Tuning a Minibinder Against a Carboxyltransferase Domain

The target is a carboxyltransferase domain-containing protein from Actinomycetes, and the binder is a 63-residue miniprotein with three helices.

Target sequence: MIEVLATGPLVTIQDLGRPGWASVGVGRSGAADRAALTLANRLVANPEGAAALEVLFGGLVISARRHVWLALSGAPAPATVDGAPVGHHAVFPLAPGERLRLGRPDSGLRTYLAVRGGIDVPPVLGSRSRDTLSGIGPDPLRAGALLPVGPEPGELPLVDQAPVPVPPGGPVTLRAVRGPRDRFLTDPRALERDGWVVSTRADRIGLRLTGRTVAAGADAGGMASEGLTRGAVQLPPGGEPVVFLADHPTTGGYPVIAVLLDADADRAAQLRPGQAVRIRLLDPDSTHG

Starting binder: LREYNPKVPDEENIAAMILHELGSLGFKTPEIAREAARIMREYFPDYKDVPQEYEDHWLKELQ

In silico complex, binder last:
Amino acid sequence: MIEVLATGPLVTIQDLGRPGWASVGVGRSGAADRAALTLANRLVANPEGAAALEVLFGGLVISARRHVWLALSGAPAPATVDGAPVGHHAVFPLAPGERLRLGRPDSGLRTYLAVRGGIDVPPVLGSRSRDTLSGIGPDPLRAGALLPVGPEPGELPLVDQAPVPVPPGGPVTLRAVRGPRDRFLTDPRALERDGWVVSTRADRIGLRLTGRTVAAGADAGGMASEGLTRGAVQLPPGGEPVVFLADHPTTGGYPVIAVLLDADADRAAQLRPGQAVRIRLLDPDSTHG
Amino acid sequence: LREYNPKVPDEENIAAMILHELGSLGFKTPEIAREAARIMREYFPDYKDVPQEYEDHWLKELQ
Repeated sequence: MIEVLATGPLVTIQDLGRPGWASVGVGRSGAADRAALTLANRLVANPEGAAALEVLFGGLVISARRHVWLALSGAPAPATVDGAPVGHHAVFPLAPGERLRLGRPDSGLRTYLAVRGGIDVPPVLGSRSRDTLSGIGPDPLRAGALLPVGPEPGELPLVDQAPVPVPPGGPVTLRAVRGPRDRFLTDPRALERDGWVVSTRADRIGLRLTGRTVAAGADAGGMASEGLTRGAVQLPPGGEPVVFLADHPTTGGYPVIAVLLDADADRAAQLRPGQAVRIRLLDPDSTHG
Repeated sequence: LREYNPKVPDEENIAAMILHELGSLGFKTPEIAREAARIMREYFPDYKDVPQEYEDHWLKELQ
């Protein structure tokens, strides 16, 4: 059992989501930054899709009722166990009665906390993720919550730290593939212009880019609904693009003019308001690594 | 909800974004809207624009 003593602004339980429900209007959801979730799980020798905590902008305080192994990834929040610093992207113990405290991250937004054994709450439709759009999955945590921890998988590996870059605080380039509806644009490369910044209109569903607008042709407003994916860049009326994230709707009625690469959708989930964004559009054949 | 403002401290823009994210949980009941307001007062005490419009909106939808 892990006891939640304080949450900060928002803590949800996330795994890699619930695929296969789009036909009934239920999106996948899952960790907004999937690479960060899988890293934290690997550090504690969990299956990569084990449920962990997604902590928006720090402030989490927990204790444990037994000795547990923990790892933190994603946005680099200063962290202490009873006042002693613990490392980011590192495995560390939490003994019974000790308190882990997360500060506010130095950069990025979402920090992931994995516990060896995983967060063992009942799944809903095959996943322990909270989908903030549909409301499916465990409620956001409150102080006083008790979280069951699952059985520890096999032997703990000897990996004790990972030298992985953290989300940057400065300008970010996001890679995307053009289309499928970029034919509605007067300039199909308009997204590559300088001047995009992240707006305050950002959450697990998506983020809006502002500072510029993208012009659409006369026919753009007549579209039927089409399927959406994580990383889709949608052009609504007014010309300020929306980058869809983990809790995106399953369909939308505005053109999708680009799709981020998966790694760049992970980076997008860590962008703060005012952070400068450049989009680099790749031709379909140039995405081969 | 406030738009991004480059003339205020970064923390004020982050607070506005976090309030937007709390709204994505759905201000579906007065209790959720009050919880969002409590969170904002606790973690962003200098952020004065707790939007009564979200709380009032949910009260109307519950009627």

The site is mostly loops, where the target's nonpolar P9, F57 and P273 lie among the charged R104, R201 and D203, with L10, L56 and R110 contributed by strands. All structures and binding effects described here are computed, and none has been measured. Each round is compared with the baseline, the best design so far. Mutations are always in the binder.

1. The likely effect of Y4->R + F44->L is that binding gets much weaker. In the baseline, loop residue Y4 rests on the target's V197, P273 and G274, and F44, in another loop, on its P9, F57 and R104. The variant cannot be placed reliably on the target. Losing aromatic rings from these largely nonpolar patches is a plausible cause, though either mutation could be responsible.

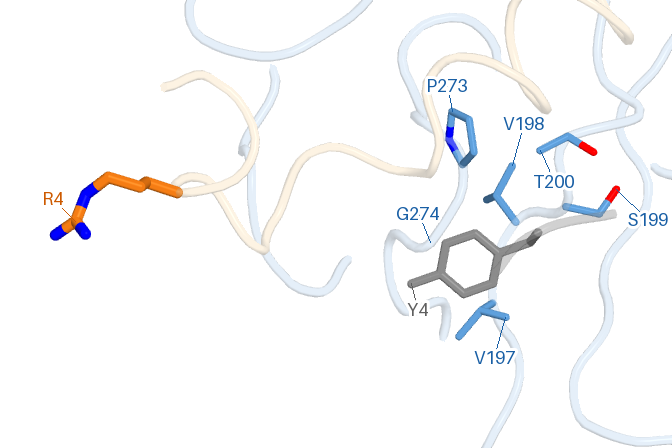
Y4->R, overlaid on the baseline pose near the target's V197, P273 and G274, with the old side chain gray, the new one orange and target residues blue. Here and below, any dashes link polar atoms that lie close in one sampled model; a bond that most other predictions lack is treated as absent in the text.

2. If the binder is given N13->L + H20->N + S24->L, all in helix 1, it will likely bind far worse. H20 lies along the target's R201, A202 and D203 and hydrogen-bonds to D203, whereas the shorter asparagine only grazes T200 and R201. L13 adds contact with the target's T200, but L24 finds no stable partner. The binder's R2 and Y4 also lose contacts, suggesting that the disturbance spreads to the N-terminal loop.

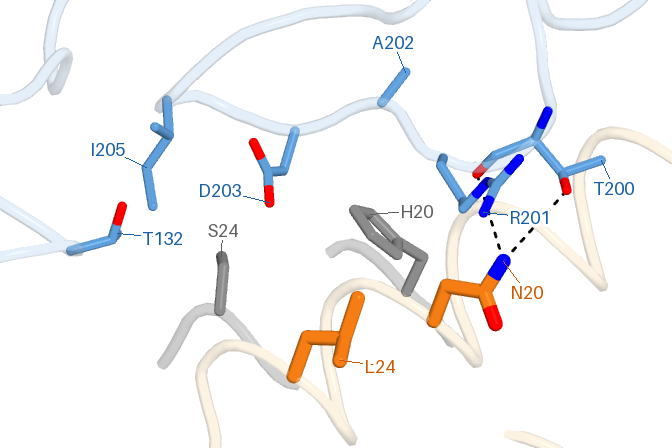
H20->N and S24->L beside the target's T200, R201, D203 and I205.

3. Consider P9->S + A36->Y, which is predicted to improve binding. Binder position 9, in a loop, has no lasting contact before or after, and Y36 in helix 2 just brushes the target's P140. Elsewhere, the binder's Y43 gains a hydrogen bond to the target's G59 backbone, while I39 leaves the target's P9. Helix 2 may settle differently, but the direct contacts explain little. Both mutations enter the baseline.

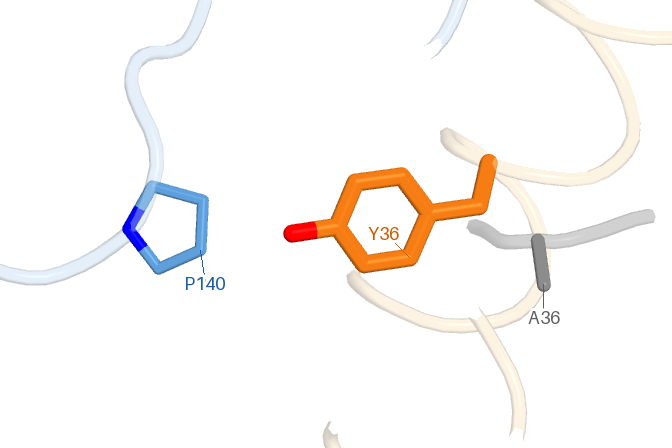
A36->Y beside the target's P140.

4. The I18->Y + Y43->M variant is expected to underperform the baseline. I18 in helix 1 fits against the target's P9, L56 and F57; the bulkier tyrosine hydrogen-bonds to the P9 backbone but leaves the other two. In helix 2, methionine stays on the target's P9 and G59 but loses Y43's hydrogen bonds to the F57 and G59 backbones. The binder's N13 and I14 also slip off P273, so poorer fit and lost bonds may both contribute.

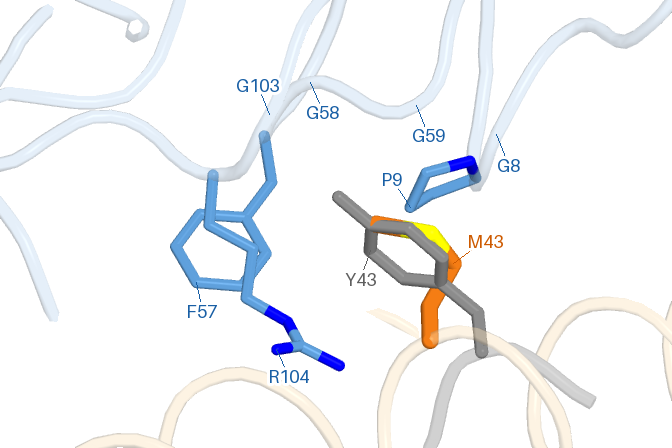
Y43->M near the target's G8, P9, F57, G59 and R104.

5. With L25->K + F44->Y, predicted binding weakens sharply. L25 in helix 1 covers the target's L10, T132 and P140, whereas lysine turns toward I205 and forms a salt bridge with D203. Y44 loses phenylalanine's hold on the target's F57 and R104, perhaps because the added hydroxyl fits poorly. The new salt bridge apparently cannot repay the lost packing.

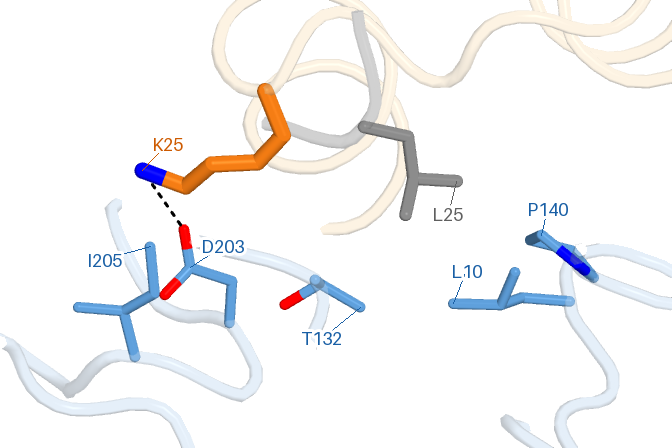
L25->K among the target's L10, T132, P140, D203 and I205.

6. The likely effect of H20->K + T29->S is that binding gets stronger. Lysine gives up histidine's hydrogen bond to the target's D203 and lies against T200 and R201, while loop position 29 stays off the interface. The binder's Y4 gains contact with the target's S199, and M40 with its P9, although A16 and F44 lose some packing. These trades do not clearly explain the gain. Both mutations are carried forward.

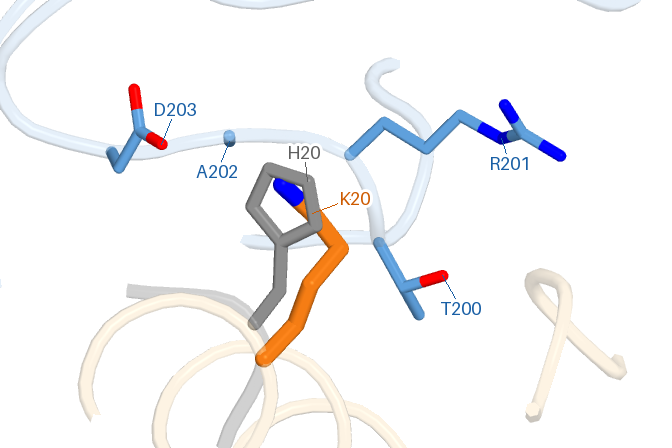
H20->K alongside the target's T200, R201, A202 and D203.

7. If the binder is given R2->Y + Y36->H + I39->E, it will likely bind much worse. Position 2 keeps its hydrogen bond to the target's T200, which uses the binder's backbone. H36 replaces tyrosine's glancing contacts with a hydrogen bond to the target's P9 backbone. I39 rests on the target's G8, but glutamate makes no sustained contact, possibly because that surface offers its charge no partner. The binder's E21 also loses its bond to the R204 backbone.

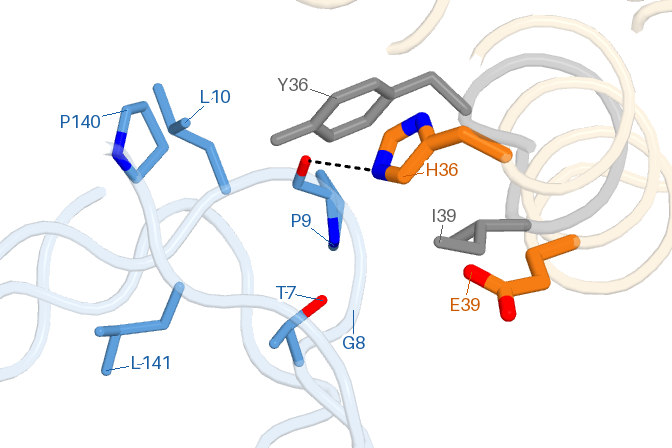
Y36->H and I39->E near the target's G8, P9, L10 and P140.

8. Consider E21->Q + I32->E + Q52->K, which leaves predicted binding about the same. In helix 1, Q21 still packs against the target's L10 and D203 but lacks glutamate's salt bridge to R110 and hydrogen bond to the R204 backbone. Position 32 in helix 2 still skims the target's R142, and position 52 in helix 3 remains away from the interface. E21's polar bonds seem dispensable, unless the other mutations compensate. The baseline is unchanged.

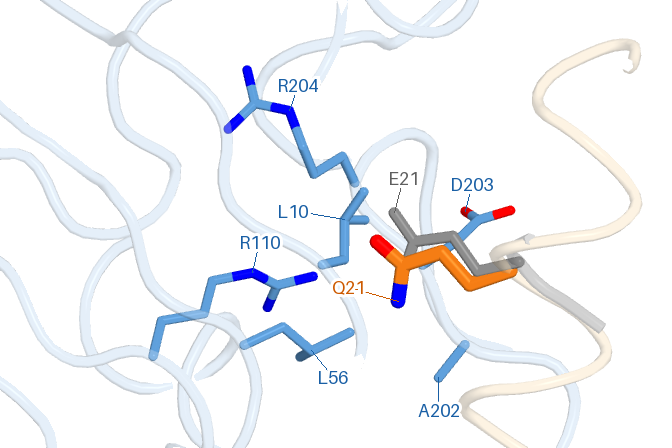
E21->Q near the target's L10, R110, D203 and R204.

9. The R2->L + E11->G + L22->P variant is predicted to fall far below the baseline. It has no dependable docked structure. In the baseline, R2 bonds to the target's T200 through its backbone, E11 forms a salt bridge with R104, and L22 touches L10. Glycine and proline both destabilize helices, so placing them in helix 1 may undermine the main binding surface.

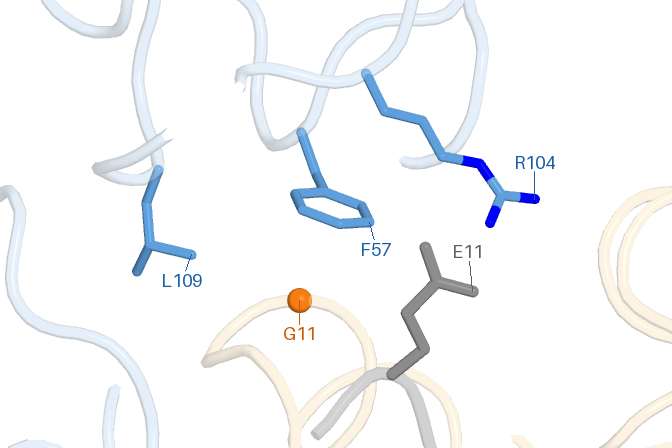
E11->G, overlaid on the baseline pose near the target's F57, R104 and L109.

10. With E3->W + E11->R + Y36->F, modelled binding weakens greatly. No credible complex emerges. The mutations remove loop residue E3's salt bridge to the target's R201 and E11's to R104, along with the hydroxyl of the lightly engaged Y36. An arginine facing R104 could add repulsion.

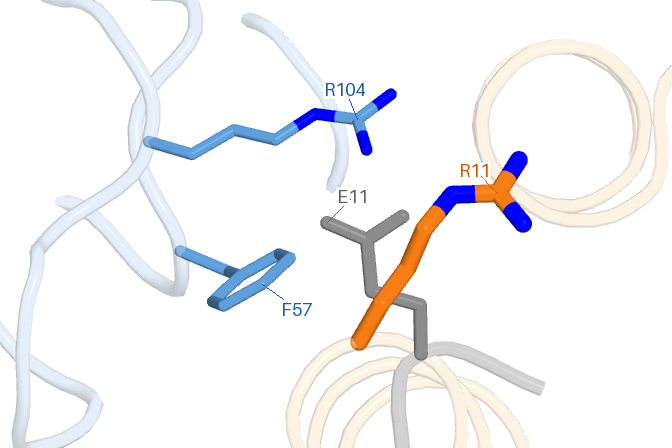
E11->R, overlaid on the baseline pose beside the target's F57 and R104.

11. The likely effect of E11->Q + A16->N + F44->I is that binding gets far weaker. The binder's position on the target becomes uncertain. Glutamine removes the charge paired with the target's R104, asparagine is a poorer helix former than the alanine near T200, and branched isoleucine replaces the flat ring resting on F57. Their separate effects cannot be distinguished.

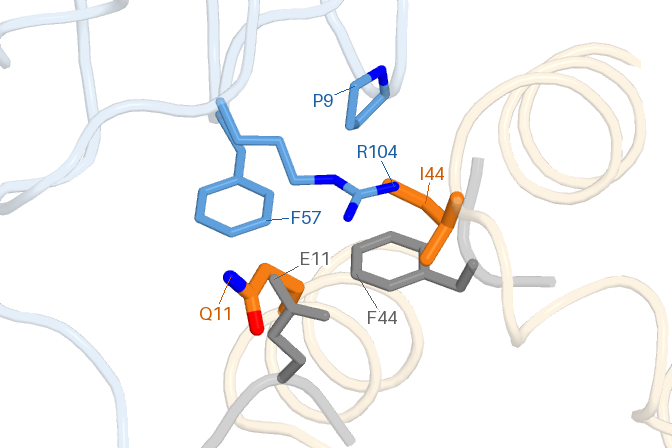
E11->Q and F44->I near the target's P9, F57 and R104.

12. If the binder is given E11->R + M17->I + F44->L, it will likely bind much worse. Again no trustworthy arrangement is found. M17 reaches from helix 1 in among the target's L109, T200, A202 and P273, a space that shorter, stiffer isoleucine may fill badly. However, E11->R and F44->L have each appeared in another much weaker variant, so M17->I cannot be singled out.

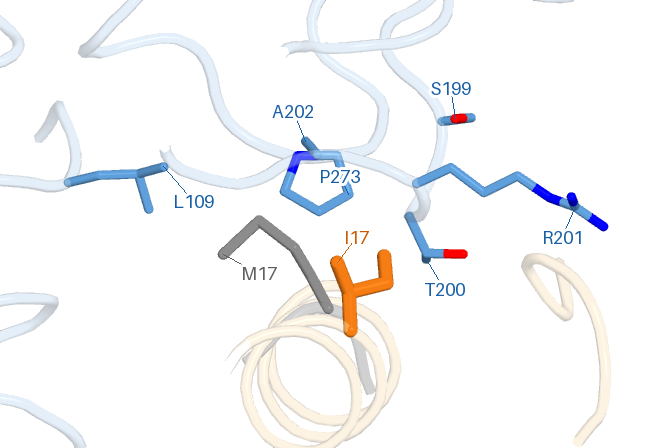
M17->I, overlaid on the baseline pose among the target's L109, T200, A202 and P273.

13. Consider K20->H + R41->K + P51->V, which is expected to improve binding. Histidine regains its packing along the target's R201, A202 and D203 and its hydrogen bond to D203. Neighboring A16, E21 and L25 gain contacts, although Y43 loses some. Positions 41 and 51, in helices 2 and 3, make no steady contact. Since the opposite swap accompanied a gain in round 6, the partner mutations may matter more than the choice of histidine or lysine. All three are kept.

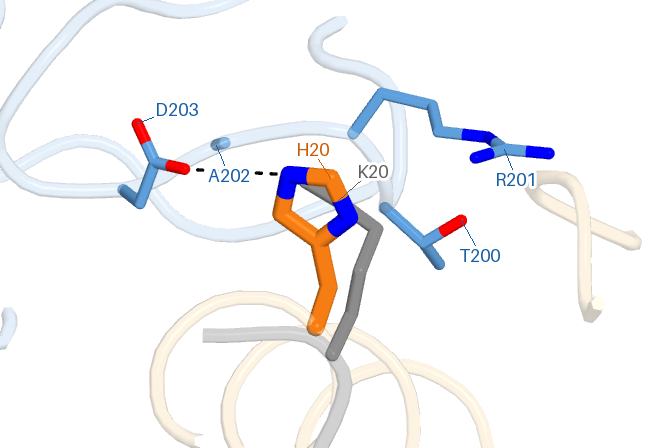
K20->H alongside the target's T200, R201, A202 and D203.

14. The I14->L + I39->Y variant is predicted to roughly match the baseline. In helix 1, leucine meets the same target residues as isoleucine: F57, R272 and P273. Y39 adds packing on the target's P9 and a hydrogen bond to its G8 backbone, but the binder's I18 loses L56 and E21 loses its bond to R204. Gains and losses may cancel, and neither mutation is kept.

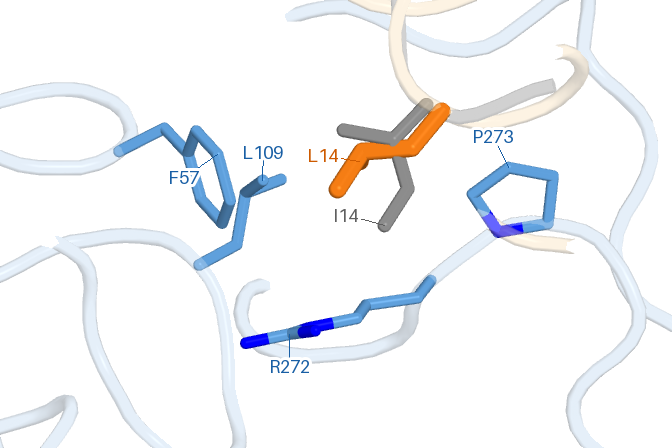
I14->L among the target's F57, L109, R272 and P273.

15. With E11->Y + I39->S, predicted binding holds steady. Tyrosine trades the salt bridge for packing against the target's F57 and R104, while serine only grazes G8. A negative charge at position 11 thus appears optional, perhaps because a ring can supply contact that glycine, glutamine and arginine do not. The baseline stays.

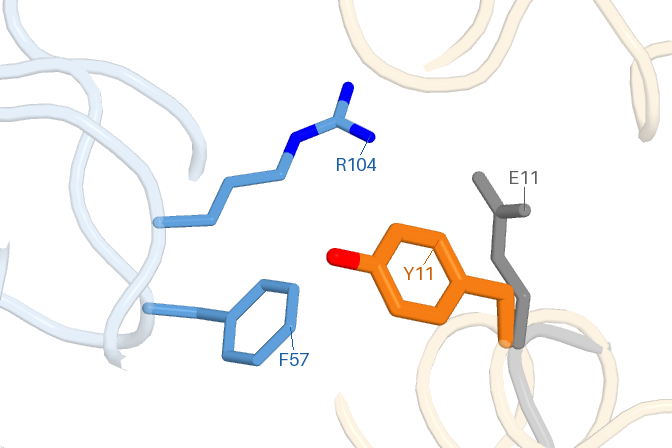
E11->Y beside the target's F57 and R104.

The best design comes from round 13 and is predicted to bind far better than the start, with a confidently modelled interface. It carries P9->S + T29->S + A36->Y + R41->K + P51->V. None of these is a main contact residue, so they may act by adjusting the fold or its seating.

Final binder: LREYNPKVSDEENIAAMILHELGSLGFKSPEIAREYARIMKEYFPDYKDVVQEYEDHWLKELQ

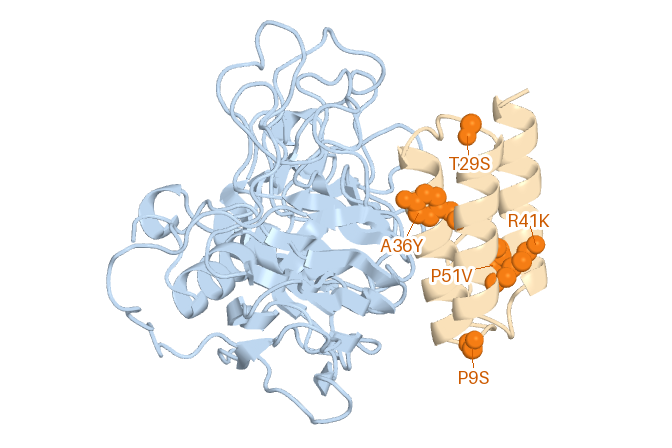
The final complex, with the target pale blue, the binder pale orange and side chains that differ from the start shown as orange spheres.

The predictions favor a binder whose helix 1 presents nonpolar side chains: isoleucine or leucine at 14 against the target's F57 and P273, M17 beside L109 and A202, I18 on P9 and L56, and L22 and L25 on L10. Aromatic residues flank this helix, with Y4 on the target's P273, Y43 bonding to the backbone around G59, and F44 on F57. Position 20 accepts histidine or lysine, 21 glutamate or glutamine, and 11 glutamate or tyrosine, so shape seems to count for more than any one salt bridge.

The predictions disfavor helix breakers in helix 1, arginine facing the target's R104, charged residues at binder positions 4, 25 or 39, and every tested replacement of F44. Because each round changes several residues, these preferences remain inferences from combinations.